The target is TATA-box-binding protein.

Target sequence: MVKVVNIVTSGSLGTELDLENVYRDVGAIGEYDPNKYPAVYFRFKEDAPLVTLYRTGKYIVTGADSKEEAYSIRDRFLGLLAEQGMIAEQDDEWFRIQNLVCTAELGESLNLNALAIGLGLEMTEYEPEQFPGLTYRPTGTDSVVLLFASGRVVITGSPDLDTAEETFAALQEEVTDLLAID

Starting minibinder: MRLVKVRGRIAFIEYAPGVVNPFPLLPEEAEALREIARRIEAGDPQADEDFFLYYEEVILPRFR

The predicted pose of the binder on its target:
Amino acid sequence: MVKVVNIVTSGSLGTELDLENVYRDVGAIGEYDPNKYPAVYFRFKEDAPLVTLYRTGKYIVTGADSKEEAYSIRDRFLGLLAEQGMIAEQDDEWFRIQNLVCTAELGESLNLNALAIGLGLEMTEYEPEQFPGLTYRPTGTDSVVLLFASGRVVITGSPDLDTAEETFAALQEEVTDLLAID
Amino acid sequence: MRLVKVRGRIAFIEYAPGVVNPFPLLPEEAEALREIARRIEAGDPQADEDFFLYYEEVILPRFR
Repeated sequence: MVKVVNIVTSGSLGTELDLENVYRDVGAIGEYDPNKYPAVYFRFKEDAPLVTLYRTGKYIVTGADSKEEAYSIRDRFLGLLAEQGMIAEQDDEWFRIQNLVCTAELGESLNLNALAIGLGLEMTEYEPEQFPGLTYRPTGTDSVVLLFASGRVVITGSPDLDTAEETFAALQEEVTDLLAID
Repeated sequence: MRLVKVRGRIAFIEYAPGVVNPFPLLPEEAEALREIARRIEAGDPQADEDFFLYYEEVILPRFR
């Protein structure tokens, strides 16, 4: 079963902002130390997704468990800034998913050297001294798969959960066929 | 948001404190970010800002 572990979305307010003024006006929900990082961080509550706002008006929402949650956080964030008079009311048409990170399990240990060959050397990268996972870029999709010897799988770069699920289903079938060749 | 490391054409990005995720890169992005990652490891104080600028100016625009 494919599980979403993080959704990263981003957008643009279309205007530059004075981050000191933003920080002063949002109070306790904001964090800002320009000596450490050039952005204001917001959380509406302790376990909520994090909003990161840059001086250029660009912002990122991370930590949402669903697309709907990410867009809800955007709406609250835009509403807050508009209510405080820092921006005009807007919907930010450019708000989009930047990265969808999913995990899945193949359920058995893997020989990554064998899989690199079996899945296709032109579609795989495996340099275990630099990174313990096998990187697999199947053709026909933007999805990228990281396979680990434990059978754990990370799927990144998919535009949505359906694509990640299709990518995993196809991978699972191919790995099963390859492992049947002893 | 900070660049943790680059391996092949995968960036490992800390999007929030303690939240590190893989992000797939285009070949030219991987080349640029490997250089920035080397500078981070070398303690170059400008490298974190250069990553932010690269992400904001180069990476984010391809998602509109």

All structures and binding effects described here are computed predictions, not laboratory measurements.

What is the expected binding outcome of p.Glu49Trp?

Prediction: Probably improved binding. Glu49, in the binder's second helix, has no steady partner, whereas Trp49 lies against the target loop from Pro34 to Pro38, including Tyr37. The broad indole ring plausibly suits these proline and tyrosine surfaces better than a charged carboxylate does. This mutant becomes the parent, the design on which further substitutions are made and judged.

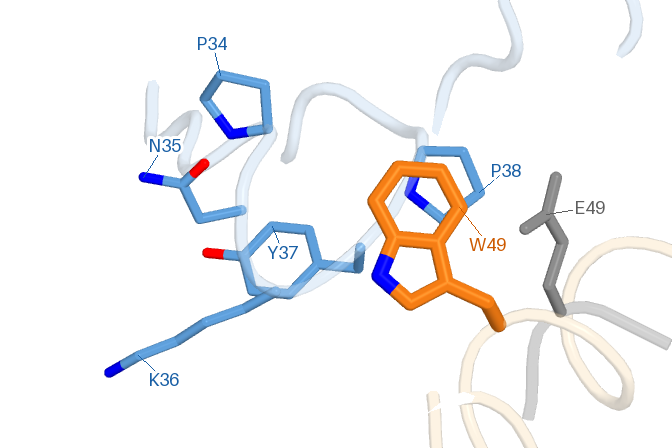
The p.Glu49Trp site, with the old side chain in gray, the new one in orange and target residues Pro34 to Pro38 in blue. In every panel, a dashed line is a polar contact in that particular model; the discussion ignores those that don't recur across predictions.

Relative to the parent, is the p.Phe52His mutant a tighter or a looser binder?

Prediction: Neither; modelled affinity is about the same. In the second helix, both rings rest against target Tyr37, Pro38, Tyr41 and Tyr54. Phenylalanine makes a backbone hydrogen bond with Tyr54, while histidine hydrogen-bonds to Tyr41 and Tyr54, perhaps offsetting its smaller hydrophobic surface. The parent keeps Phe52.

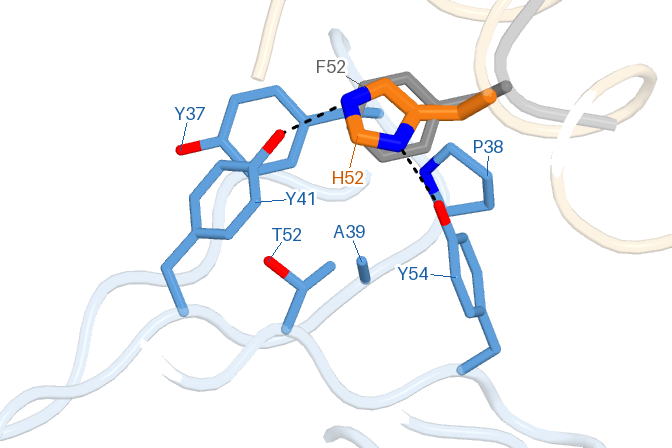
The p.Phe52His site among target Tyr37, Pro38, Tyr41 and Tyr54.

What does p.Phe12Tyr do to binding?

Prediction: It greatly impairs modelled binding. Phe12, on the binder's second strand, meets target Phe131, and the tyrosine mutant cannot be placed reliably on the target. The added hydroxyl may be hard to accommodate in this nonpolar contact. Phe12 stays.

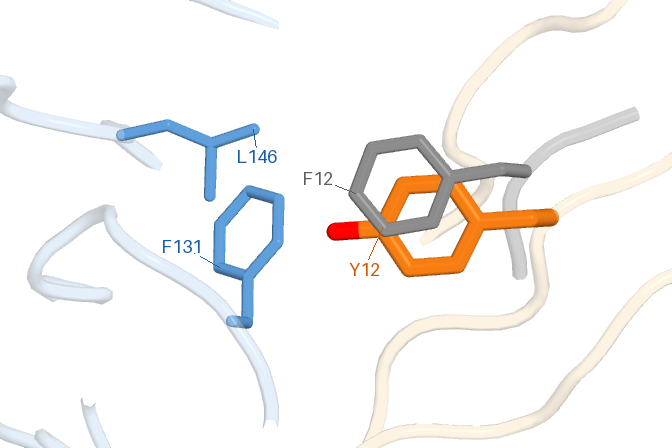
The p.Phe12Tyr site beside target Phe131 and Leu146.

Does p.Phe63Trp do anything to binding at all?

Prediction: Not really; it is computed to be about neutral. Phe63, in the binder's C-terminal loop, touches target Gln98 and makes a backbone hydrogen bond with Arg96. Tryptophan only grazes Arg96, while binder Phe52 gains a contact with target Ala39, which may compensate. The parent is unchanged.

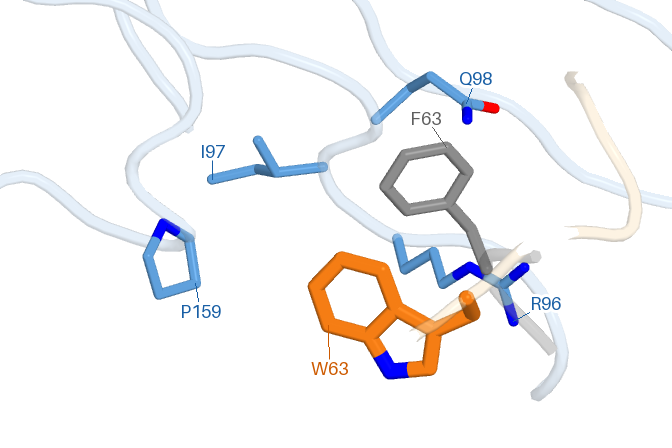
The p.Phe63Trp site near target Arg96, Ile97, Gln98 and Pro159.

What binding outcome is expected from p.Leu60Ile?

Prediction: Probably stronger binding. Just past the second helix, binder Leu60 sits against target Tyr54, Lys58 and Ile60. Isoleucine keeps these partners and adds target Ser10, while binder Glu56 gains a salt bridge with target Lys58. Branching nearer the backbone seems to fit this stretch of sheet better. The substitution joins Trp49 in the parent.

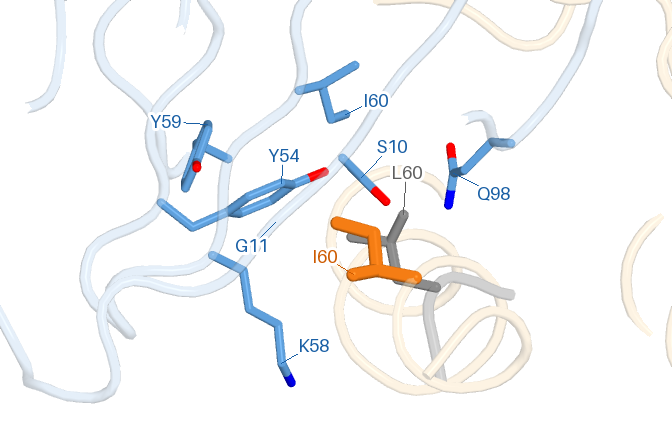
The p.Leu60Ile site against target Ser10, Tyr54, Lys58 and Ile60.

Does the p.Glu56Gln mutant bind more tightly or more loosely than the parent?

Prediction: Far more loosely, as modelled. From the second helix, Glu56 contacts target Tyr54, hydrogen-bonds to Thr56, and holds Lys58 through a backbone hydrogen bond and the salt bridge. Glutamine is similar in size but uncharged, and it yields no dependable complex, suggesting that the charge matters. Glu56 is retained.

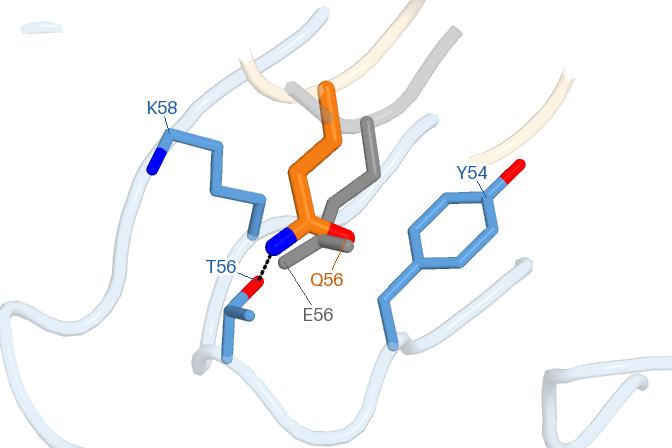
The p.Glu56Gln site with target Tyr54, Thr56 and Lys58.

How does p.Ala16Arg affect binding?

Prediction: It severely impairs predicted binding. Ala16, on the second strand, lightly brushes target Arg43 and Leu50. With arginine, the binder's placement becomes uncertain. A long, positive side chain could crowd this spot or repel target Arg43. The parent keeps Ala16.

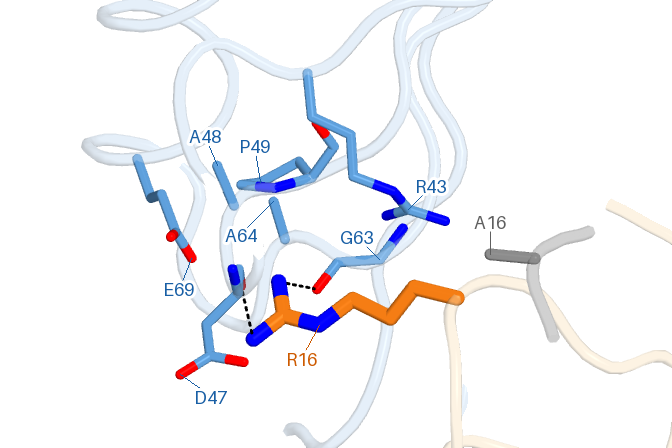
The p.Ala16Arg site near target Arg43, Asp47, Pro49 and Glu69.

Does p.Phe63Tyr make any difference to binding?

Prediction: Yes, it is expected to weaken it greatly. In this parent, Phe63 lies against target Arg96 and Gln98, with a backbone hydrogen bond to Arg96. Tyrosine scarcely reaches Arg96, and the binder shifts. Binder Arg9 gains a salt bridge with target Glu125, but binder Trp49 loses target Lys36 and Tyr37. The contacts do not explain why a hydroxyl is so disruptive when tryptophan is tolerated in the earlier parent. The substitution is dropped.

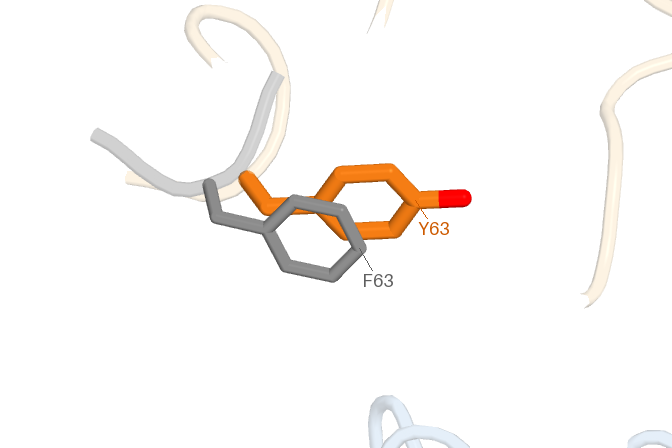
The p.Phe63Tyr site, with the old binder laid onto the new pose and no target residue close enough to draw.

What is the expected effect of p.Ile60Val on binding?

Prediction: Probably much diminished binding. Valine, shorter by one carbon, gives up target Ser10, Tyr54, Lys58 and Ile60 and touches Gln98 instead. Contacts change farther away too: binder Pro22 loses target Val101, and binder Trp49 loses target Lys36. Valine may be too short to seat this loop. The parent keeps isoleucine.

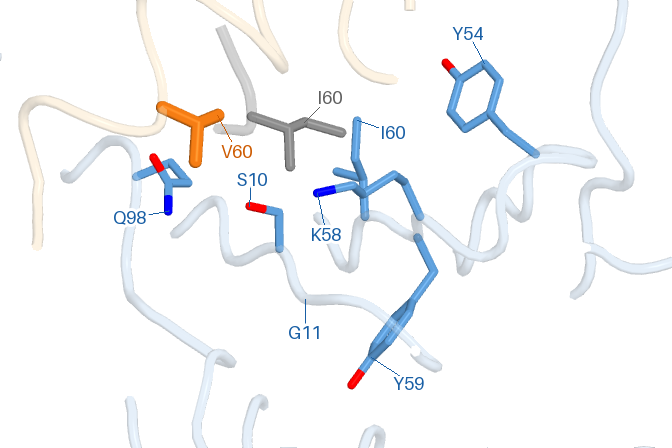
The p.Ile60Val site with target Ser10, Tyr54, Lys58, Ile60 and Gln98.

Compared with the parent, is p.Arg9Lys tighter or looser?

Prediction: Much looser, as computed. Binder Arg9, in a loop, lies against target Arg137 and makes a backbone hydrogen bond with it despite their like charges. The lysine mutant has no well-defined bound arrangement. Flat guanidinium groups can stack, so lysine may keep the repulsion while losing the fit. Arg9 stays.

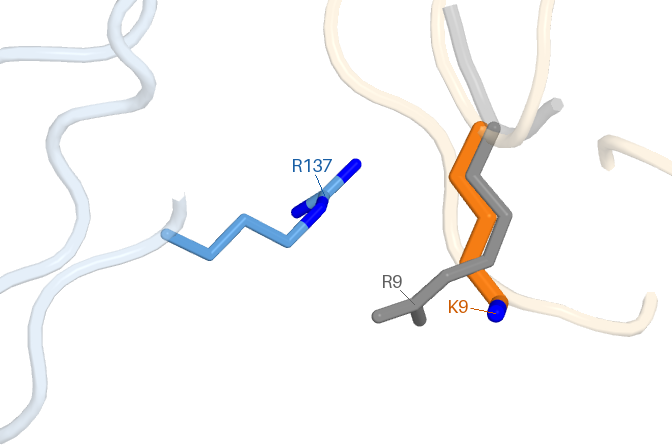
The p.Arg9Lys mutant laid onto the parent's pose, beside target Arg137.

What does p.Leu25Arg do to binding?

Prediction: It sharply reduces predicted binding. Leu25, in a binder loop, only skims target Arg137, and the mutant cannot be positioned with confidence. So light a contact explains little, though another positive charge near Arg137 may be unfavorable. Leu25 is kept.

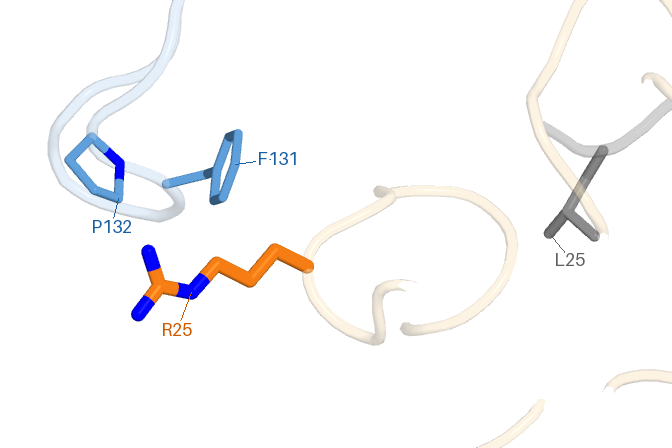
The p.Leu25Arg mutant laid onto the parent's pose, near target Phe131 and Pro132.

Does p.Tyr15His change binding at all?

Prediction: Yes, modelled binding is far weaker. Tyr15, on the second strand, covers target Val8 and Thr62, whereas histidine gives no trustworthy complex. Its smaller, more polar ring probably covers their methyl groups less well. The parent retains Tyr15.

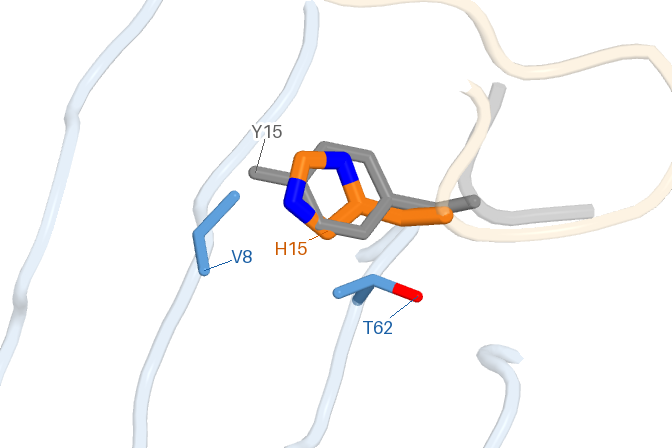
The p.Tyr15His site against target Val8 and Thr62.

What is the expected binding outcome of p.Phe63Pro?

Prediction: Probably improved binding. Proline gives up phenylalanine's hold on target Arg96 and Gln98, keeping only a glancing contact with Arg96. The gains lie nearby: binder Ile59 now meets target Gln98 and forms a backbone hydrogen bond with it, and binder Ile60 forms one with target Arg96, although binder Tyr55 lets go of Gln98. Unlike the aromatic residues tried here, proline restricts the backbone, which may settle the preceding segment against the target strand. The parent now carries Pro63 as well.

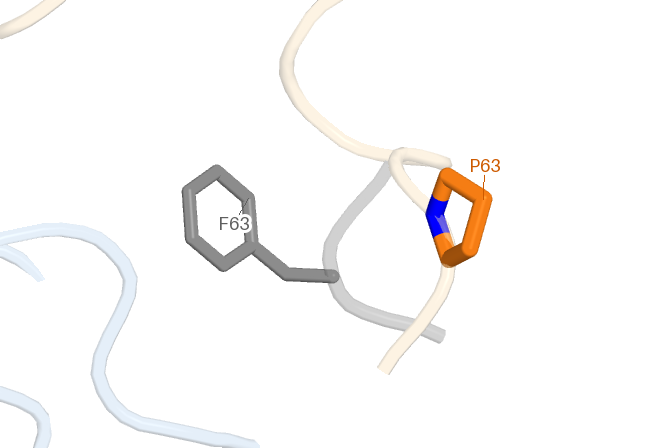
The p.Phe63Pro site, with the old binder superposed on the new pose and no target residue near enough to show.

Is the p.Ile60Ser mutant a tighter or a looser binder than the parent?

Prediction: Looser, as modelled. Serine keeps the backbone hydrogen bond with target Arg96 and adds hydrogen bonds to Lys58 and Gln98, but forfeits the packing against target Ser10, Tyr54, Lys58, Ile60 and Trp94. Binder Trp49 also loses target Pro34 and Lys36. The polar bonds apparently do not repay the lost packing. They might explain why the drop is milder than with valine, though the parents differ. Isoleucine stays.

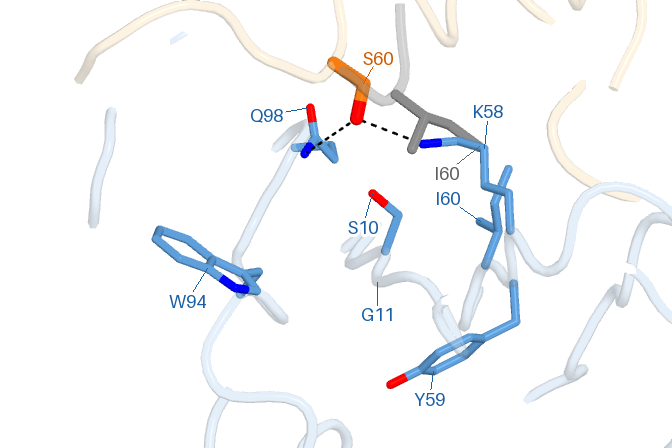
The p.Ile60Ser site among target Ser10, Lys58, Ile60, Trp94 and Gln98.

What effect does p.Val19Gln have on binding?

Prediction: It leaves computed binding about unchanged. Val19, on the third strand, hardly contacts target Asn6, while glutamine hydrogen-bonds to target Thr62. That bond may merely replace one with water. The parent keeps Val19.

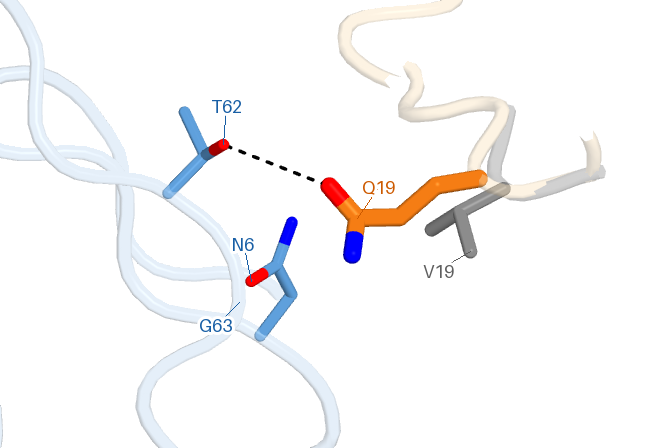
The p.Val19Gln site near target Asn6, Thr62 and Gly63.

Which design is best overall?

The design combining p.Glu49Trp, p.Leu60Ile and p.Phe63Pro, which is predicted to bind far better than the start.

Its sequence: MRLVKVRGRIAFIEYAPGVVNPFPLLPEEAEALREIARRIEAGDPQADWDFFLYYEEVIIPRPR

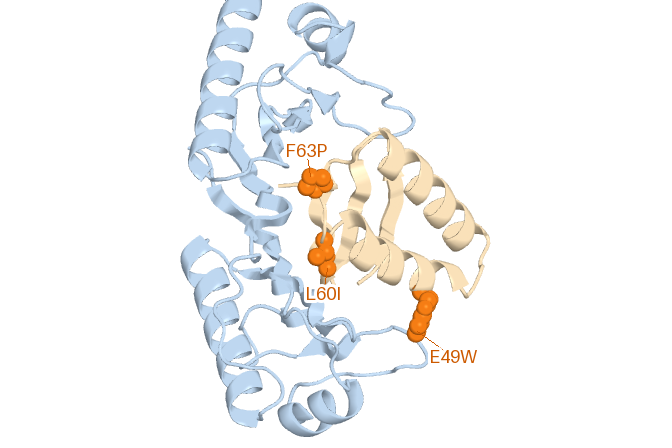
The final complex, with the target in pale blue, the binder in pale orange and side chains that differ from the start as orange spheres.

What does this target want from a binder?

The predictions favor well-fitted nonpolar side chains: Trp49 on the target's Pro34 to Pro38 loop, Phe12 against target Phe131, and Tyr15 over target Val8 and Thr62. At binder position 60, facing target Ser10, Tyr54, Lys58 and Ile60, they prefer isoleucine to leucine, valine or serine. They also favor a negative Glu56 beside target Lys58, arginine at position 9 against target Arg137, and Pro63, which seems to promote nearby backbone hydrogen bonds. Binder Asn21 to Pro24 also line the interface, but no mutant probes them.

Histidine at binder position 52 and glutamine at 19 are tolerated, yet their new hydrogen bonds bring no predicted gain. The predictions argue against tyrosine at 12 or 63, histidine at 15, lysine at 9, a neutral amide at 56, a smaller side chain at 60, and arginine at 16 or 25, where the target already presents arginines of its own.